# Substitutions in a minibinder against a bacterial HU family DNA-binding protein

The target is a bacterial HU family DNA-binding protein: MGTMTKADLIATFSDRAGLTKADAGKALSVLTEVIQERTAAGDTVKIAGFGNFKVKVRAPRLGRNPATGAEIQIAESRVLSFKPSKKADAA

The starting minibinder is: SADDKLYSPAERRMFLIVFFAMAFQLLEKYPGREDIRRRVERMLDRVLDRFETKGISAAKRRFAKAFNRINIIGAGLDPEEYADEDEEDWDDDD

Computed backbone of the complex, before any changes:
């Protein structure tokens, strides 16, 4: 098989987490939606003991078209990012 | 490992939920991108190996490295040039 599907991912997660496939699918869908929605809105999603998710925003700037040398407007970029926490031994 | 003994069964499940949710999101966000799919498959393999053999701390660091790189690539950006912006302020939960 040359393609990993969402079903393949759910099955793998279900086995590893000890959840039914139905519960695994619901958990993945809901968590994905929450993280996407909150970070897109500009929030940092903090997960204690693991780390933080946020969308990093790079401001618009001027650039240069390498083929023509012309000055161009480089648009704002938005990249979902994760920073792991440093408190692995804090327990 | 000692790391594994620091984390409860509930914390291990939470790590897996978050990790798989983000892998799931990447596949959903970049349909038809074979380069992204291969990177997600590699991330899954390497992170799960560390989860089983070295502990959650090592697994989440591997996840962070792979996840962040994949999101940069998916956005059409060069990971080497984008890394110059890692100086953004993060809430540090130390």
């Amino acid at each position: 098989m040359g393609t990993m599907t969402k079903a393949d991912l759910i099955a793998t997660f279900s086995d590893r987490a000890g959840l039914t496939k139905a519960d695994a699918g619901k958990a993945l869908s809901v968590l994905t939606e929450v993280i996407q929605e909150r970070t897109a809105a500009g929030d940092t999603v903090k997960i204690a003991g693991f780390g933080n998710f946020k969308v990093k925003v790079r401001a618009p700037r001027l650039g240069r078209n390498p083929a023509t040398g012309a000055e161009i407007q480089i648009a704002e970029s938005r990249v979902l990012s994760f920073k792991p926490s440093k408190k692995a031994d804090a327990a | 490992s000692a790391d594994d003994k620091l984390y409860s069964p509930a914390e291990r499940r939470m790590f897996l939920i978050v990790f798989f949710a983000m892998a799931f999101q990447l596949l959903e966000k970049y349909p038809g991108r074979e380069d992204i799919r291969r990177r997600v498959e590699r991330m899954l393999d390497r992170v799960l190996d560390r989860f089983e053999t070295k502990g959650i701390s090592a697994a989440k660091r591997r996840f962070a490295k792979a996840f962040n790189r994949i999101n940069i690539i998916g956005a059409g950006l060069d990971p080497e040039e984008y890394a110059d912006e890692d100086e953004e302020d993060w809430d540090d939960d130390d």

All structures and binding effects here are computed and would need confirming by experiment.

## Round 1: p.Phe67Tyr and p.Tyr82Phe

The binder substitutions p.Phe67Tyr and p.Tyr82Phe leave predicted binding about the same. In the binder's helix 4, Tyr67 meets target Phe53, Leu80 and Phe82, as phenylalanine does. The ring at loop position 82 stays against target Arg58 and Val79 and adds Lys56. Both sites remain aromatic, which may explain the tolerance. The starting design remains the baseline, the best design so far.

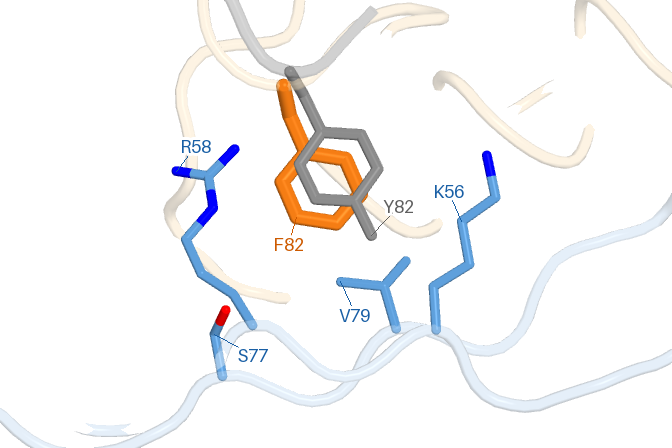
Binder p.Tyr82Phe is shown with the old side chain gray, the new one orange, and target Lys56, Arg58, Ser77 and Val79 blue. Only one of the repeated predictions is pictured each time, with dashes for its possible hydrogen bonds; the text follows the consensus of the predictions, so the two can differ.

## Round 2: p.Lys60Leu and p.Asn71Trp

With p.Lys60Leu and p.Asn71Trp in helix 4, the design is predicted to bind about as tightly as the baseline. Leu60 gives up lysine's hydrogen bonds to target Ser85 and the Gly49 backbone, keeps Phe50, and exchanges Pro84 for Phe82. Nonpolar contact may offset the lost bonds. Trp71, despite its size, still reaches only target Leu80. Neither substitution is kept.

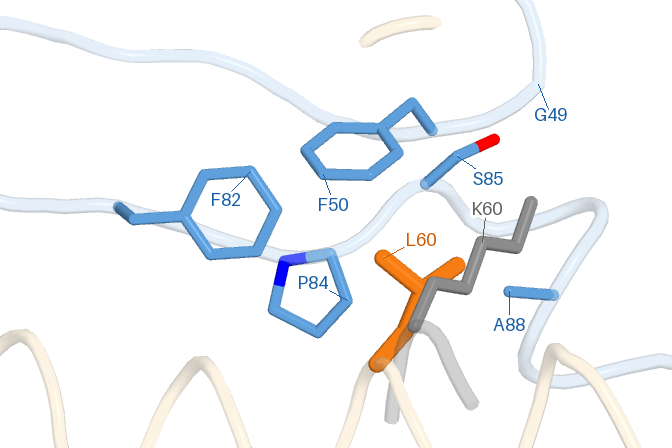
Binder p.Lys60Leu appears with target Gly49, Phe50, Phe82, Pro84 and Ser85.

## Round 3: p.Phe24Met and p.Arg37Gln

Predicted binding is essentially unchanged by p.Phe24Met and p.Arg37Gln. In helix 2, Met24 retains target Lys6, Leu9 and Leu28 but loses Ile10, so a flexible hydrophobic chain seems able to do most of the ring's work. In helix 3, Gln37 only grazes target Thr3, whereas arginine lies against Thr3 and Met4. The baseline stands.

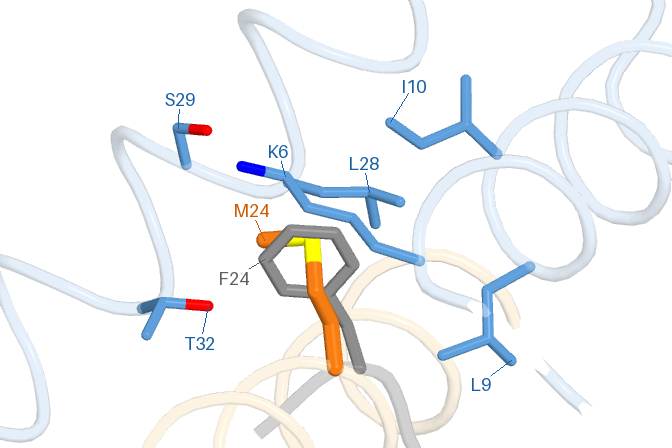
Binder p.Phe24Met is drawn with target Lys6, Leu9, Ile10 and Leu28.

## Round 4: p.Ile17Phe and p.Gln25Leu

The design carrying p.Ile17Phe and p.Gln25Leu, both in helix 2, is predicted to bind more tightly. Ile17 contacts only target Phe13, while the larger Phe17 also reaches Ala27, Leu28 and Leu31. Leu25 keeps glutamine's target neighbors, Thr32 and Gln36, and adds Ile35 and Leu80.

These new partners are all nonpolar, so the gain probably comes from shielding more hydrophobic surface from water. The round cannot apportion the credit, and both substitutions enter the baseline.

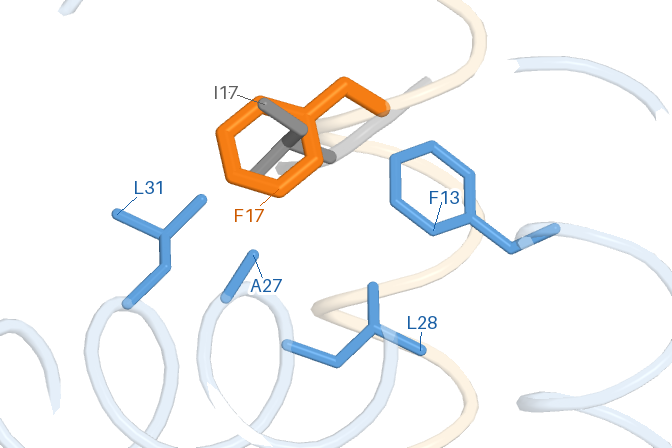
Binder p.Ile17Phe is shown with target Phe13, Ala27, Leu28 and Leu31.

## Round 5: p.Glu41Asp and p.Phe67Tyr

After p.Glu41Asp and p.Phe67Tyr, the binder is predicted to bind more weakly. Glu41 in helix 3 rests against target Met4 and hydrogen-bonds to its backbone, but Asp41 makes no lasting contact. Tyr67 preserves the contacts with target Phe53, Leu80 and Phe82 and is tolerated in round 1, making position 41 the likelier cause. Both substitutions are dropped.

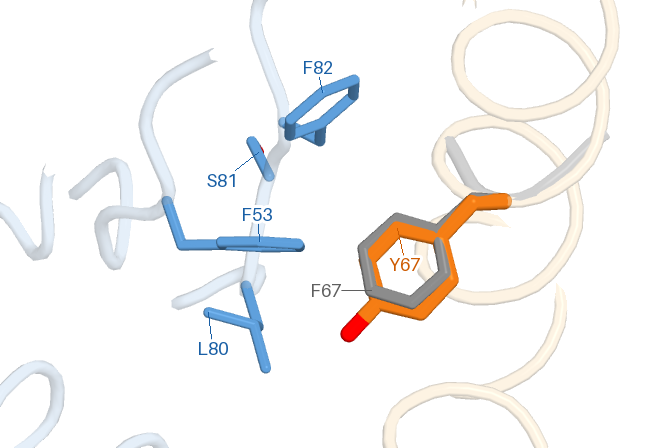
Binder p.Phe67Tyr appears with target Phe53, Leu80, Ser81 and Phe82.

## Round 6: p.Phe24Tyr, p.Glu41Ser, p.Asp86Phe and p.Asp89Glu

Together, these substitutions make little difference to predicted binding. Tyr24 keeps all of phenylalanine's partners. Ser41 loses the packing against target Met4 but retains the backbone hydrogen bond, suggesting that this bond matters more than side-chain length.

In the binder's terminal loop, Phe86 trades a salt bridge with target Lys56 for packing against Lys56, Val79 and Ser81. Glu89 forms salt bridges with target Lys56 and Arg58, where Asp89 has no stable partner. These changes may balance out, and the baseline is retained.

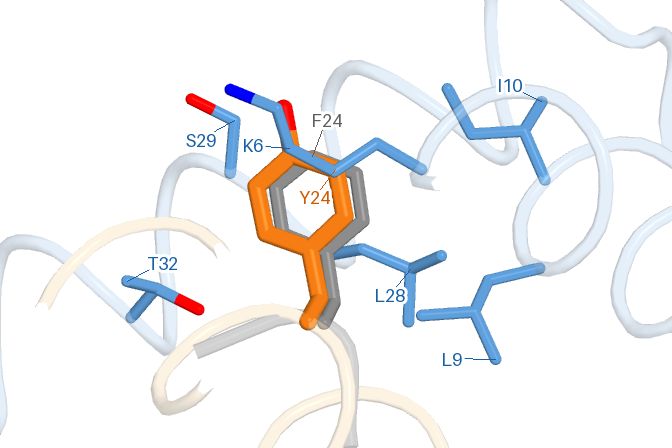
Binder p.Phe24Tyr is drawn with target Lys6, Leu9, Ile10, Leu28, Ser29 and Thr32.

## Round 7: p.Phe24Asn and p.Leu27Val

Shrinking two helix 2 residues through p.Phe24Asn and p.Leu27Val gives a design predicted to bind more weakly. Phe24 spans target Lys6, Leu9, Ile10, Leu28, Ser29 and Thr32, whereas Asn24 offers just a hydrogen bond to Thr32. Val27 loses leucine's contacts with target Thr5, Lys6 and Leu9. The new bond apparently cannot repay so much lost packing, and neither substitution carries forward.

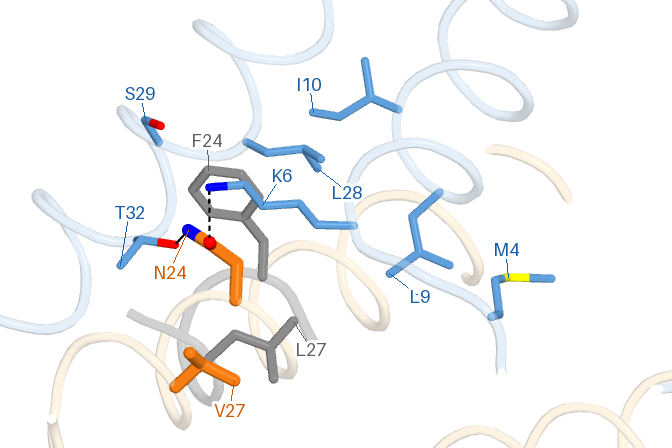
Binder p.Phe24Asn and p.Leu27Val appear with target Lys6, Leu9, Ile10, Leu28 and Thr32.

## Round 8: p.Phe17Tyr and p.Phe67Leu

The p.Phe17Tyr and p.Phe67Leu variant is predicted to bind more weakly than the baseline. Tyr17 keeps target Phe13 but leaves Ala27, Leu28 and Leu31 for target Ala17, perhaps because its hydroxyl is costly to bury among nonpolar groups. Leu67 only brushes target Phe53 and Phe82 and loses Leu80. Either loss could explain the result, and both substitutions are discarded.

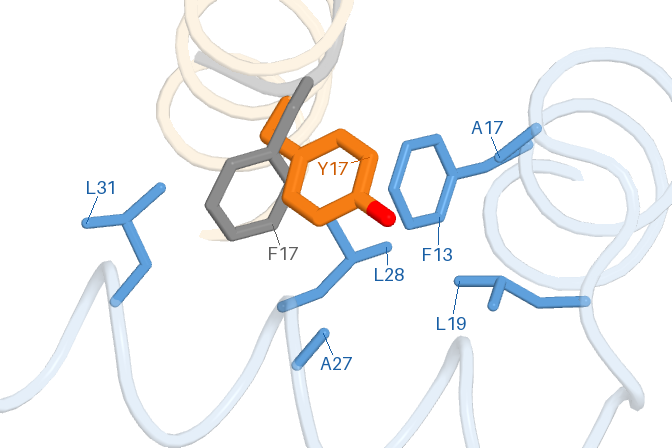
Binder p.Phe17Tyr is shown with target Phe13, Ala17, Ala27, Leu28 and Leu31.

## Round 9: p.Phe24Met, p.Arg37Phe, p.Phe67Trp and p.Tyr82Phe

This combination is predicted to bind about as well as the baseline. Met24 covers phenylalanine's patch except for target Thr32, and Phe37 touches target Thr3 as arginine does. Trp67 keeps its position's hydrophobic partners, adding target Ser81 and a hydrogen bond to the Leu80 backbone. Binder Phe82 stays beside target Arg58 but loses the hydrogen bond there and the Val79 contact. Gains and losses may cancel, and nothing is adopted.

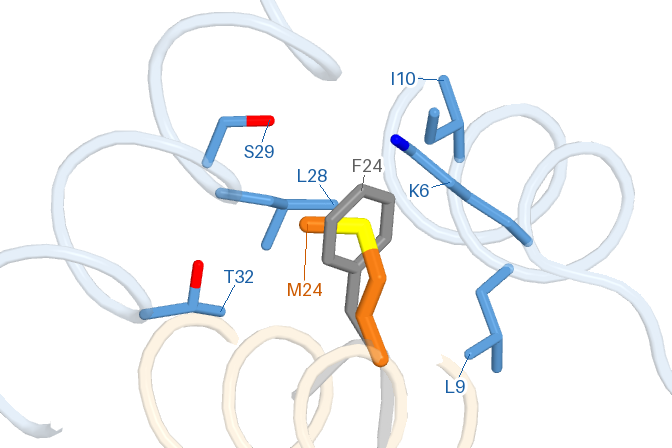
Binder p.Phe24Met appears with target Lys6, Leu9, Ile10, Leu28, Ser29 and Thr32.

## Round 10: p.Phe15Gln and p.Arg61Ile

No clear shift in predicted binding follows p.Phe15Gln and p.Arg61Ile. Gln15 in helix 2 maintains contact with target Phe50 and hydrogen-bonds to the Gly49 backbone, possibly compensating for the missing ring. Position 61 in helix 4 has no persistent target partner here as either arginine or isoleucine. The baseline stays in place.

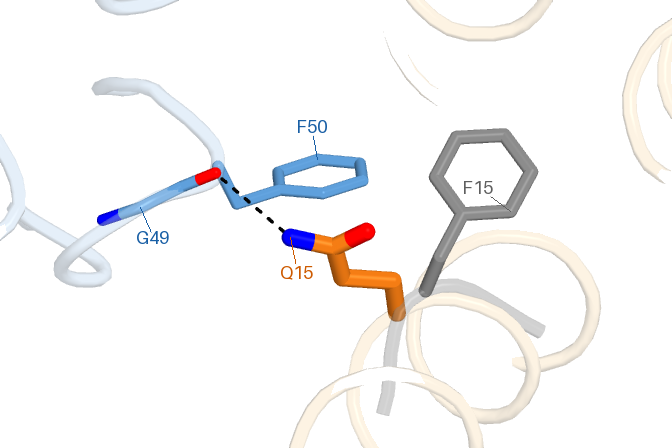
Binder p.Phe15Gln is drawn with target Gly49 and Phe50.

## Round 11: p.Leu44Phe and p.Tyr82Phe

With p.Leu44Phe and p.Tyr82Phe, predicted binding holds level. Phe44 in helix 3 meets target Met4 and Leu9, just as leucine does, so the extra bulk finds no new partner. Binder Phe82 keeps target Arg58 and Val79 and gains Lys56, but its backbone no longer hydrogen-bonds to Arg58. Neither substitution is retained.

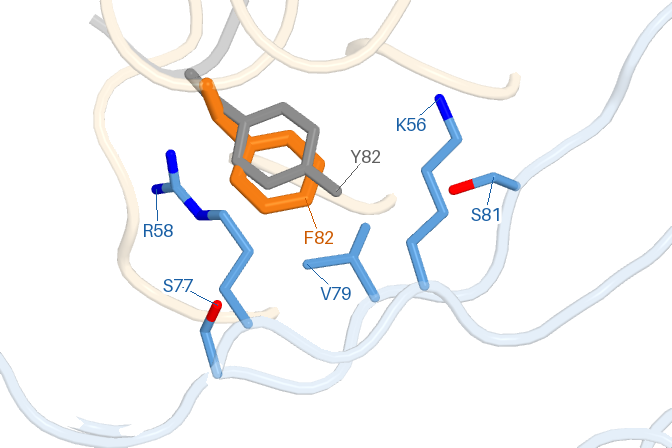
Binder p.Tyr82Phe is shown with target Lys56, Arg58, Ser77, Val79 and Ser81.

## Round 12: p.Glu41Thr, p.Lys60Ile, p.Asp86Tyr and p.Asp89Glu

A binder with these substitutions is predicted to bind more tightly. Thr41 preserves both the packing and the backbone hydrogen bond at target Met4, and adds Thr3. Ile60 sacrifices lysine's hydrogen bonds but keeps target Phe50, Phe82 and Pro84 and gains Ala88, a nonpolar setting that plausibly suits an uncharged side chain. Elsewhere, binder Leu6 and Tyr7 gain hydrogen bonds to target Lys87 and Gly49, respectively.

In the loop, Tyr86 loses the salt bridge to target Lys56 without finding another partner, and Glu89 only skims target Lys54. The contacts therefore point toward positions 41 and 60, although no variant isolates either. All four substitutions join the baseline.

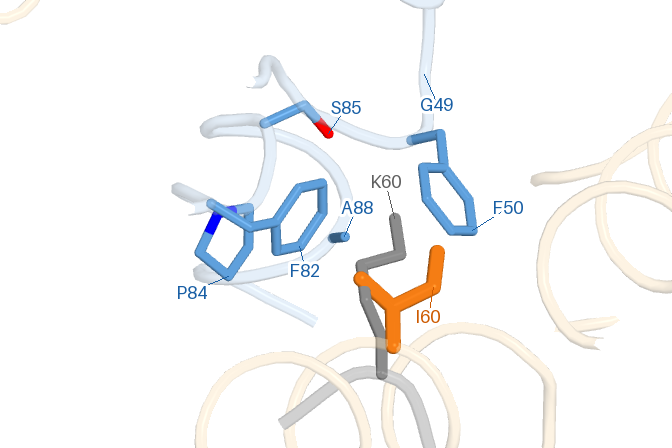
Binder p.Lys60Ile appears with target Phe50, Phe82, Pro84 and Ala88.

## Round 13: p.Leu25Phe, p.Lys29Arg, p.Leu48Gln and p.Asp91Gln

These substitutions yield a design predicted to bind more weakly. Phe25 keeps leucine's partners, and Arg29, also in helix 2, turns glancing contacts into a hydrogen bond to target Gln36 and packing against Leu80. Gln48 in helix 3 loses a faint contact with target Arg16, as does loop residue Gln91 with target Lys46 and Asn52.

Those local changes hardly explain the outcome. However, the unchanged binder Phe17 shifts from target Ala27, Leu28 and Leu31 toward Arg16 and Ala17, suggesting an indirect cost. The baseline is kept.

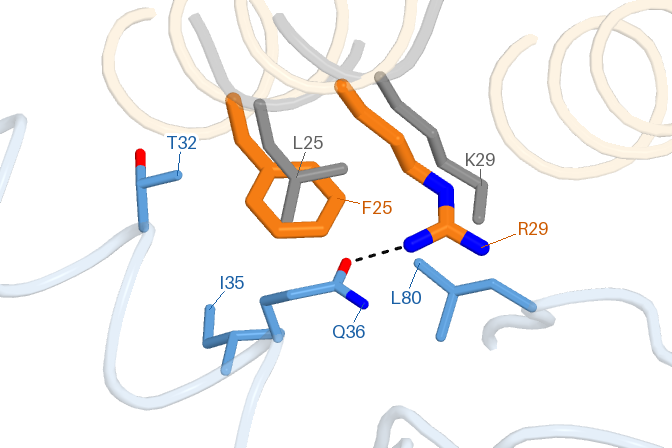
Binder p.Leu25Phe and p.Lys29Arg are drawn with target Thr32, Ile35, Gln36 and Leu80.

## Round 14: p.Phe17Tyr, p.Phe24Lys, p.Leu27Trp and p.Arg38Pro

This variant is predicted to bind far more weakly. Tyr17 again leaves target Ala27, Leu28 and Leu31. Lys24 hydrogen-bonds to target Ser29 but loses Ile10 and brings a charge near Leu9 and Leu28. Trp27 exchanges target Leu9 for Met4. Pro38 loses target Thr3, as does neighboring binder Arg37, and may distort helix 3 because proline lacks a backbone amide hydrogen. Several penalties probably accumulate, and the set is rejected.

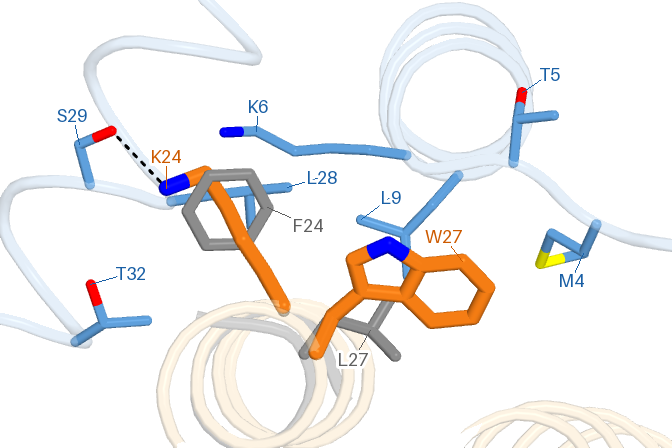
Binder p.Phe24Lys and p.Leu27Trp appear with target Met4, Lys6, Leu9, Leu28 and Ser29.

## Round 15: p.Phe17Leu and p.Glu34Asp

The pair p.Phe17Leu and p.Glu34Asp leaves predicted binding much as it is. Leu17 loses target Leu28 but holds Phe13, Ala27 and Leu31. Set beside the tyrosine variants, this suggests that reaching the nonpolar patch matters more than being aromatic. Position 34 in helix 3 has no lasting target contact before or after. The baseline does not change.

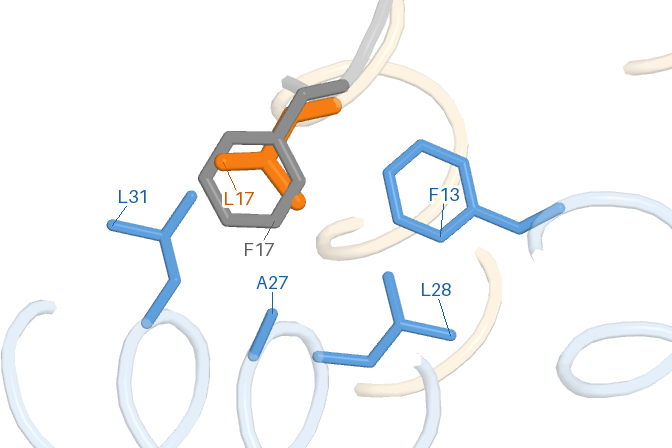
Binder p.Phe17Leu is shown with target Phe13, Ala27, Leu28 and Leu31.

## Round 16: p.Arg38Gln, p.Glu87Tyr, p.Asp91Tyr and p.Asp92Asn

Predicted binding is comparable after these charge-removing substitutions. Gln38 maintains the contact with target Thr3. In the loop, Tyr87 remains unengaged, Tyr91 loses marginal contacts with target Lys46 and Asn52, and Asn92 forfeits a salt bridge to target Lys83. These loop charges seem to contribute little, and the substitutions are not carried forward.

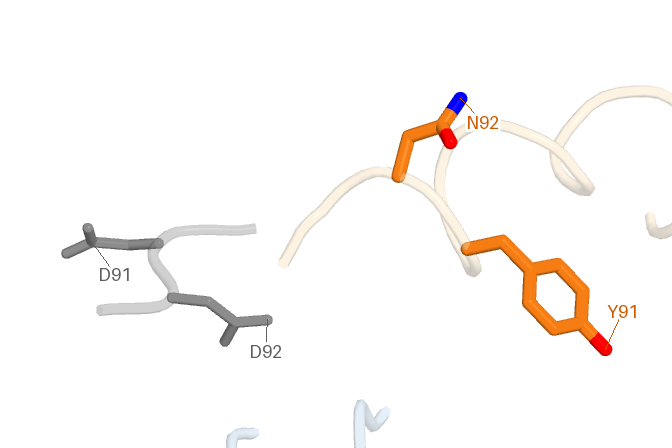
Binder p.Asp92Asn and p.Asp91Tyr are shown with the old binder overlaid on the new pose and no target residue near enough to draw.

## The final design

The best design is the round 12 baseline, carrying p.Ile17Phe, p.Gln25Leu, p.Glu41Thr, p.Lys60Ile, p.Asp86Tyr and p.Asp89Glu. It is predicted to bind far more tightly than the starting design, with a confidently modelled interface.

Its sequence is: SADDKLYSPAERRMFLFVFFAMAFLLLEKYPGREDIRRRVTRMLDRVLDRFETKGISAAIRRFAKAFNRINIIGAGLDPEEYADEYEEEWDDDD

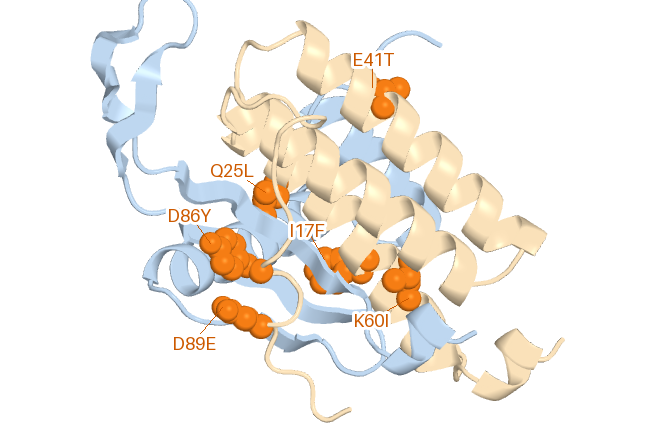
The final complex shows the target in pale blue, the binder in pale orange, and side chains that differ from the start as orange spheres.

## What this target wants from a binder

The predictions favor broad hydrophobic contact from binder helix 2. Position 17 suits phenylalanine or leucine against target Phe13, Ala27 and Leu31. Position 24 accepts phenylalanine, tyrosine or methionine against target Leu9 and Leu28. Leucine fits both position 25, beside target Ile35 and Leu80, and position 27, beside target Lys6 and Leu9.

In helix 4, the models favor an aromatic residue at 67 against target Phe53, Leu80 and Phe82, and the best design places isoleucine at 60 beside target Phe50 and Pro84. In helix 3, position 41 appears to need a hydrogen bond to the target's Met4 backbone, which threonine, serine and glutamate all maintain. The terminal loop is more permissive.

The changes to avoid, though each is seen only in combination, are tyrosine at 17, asparagine or lysine at 24, smaller side chains at 27 and 67, proline at 38 and aspartate at 41.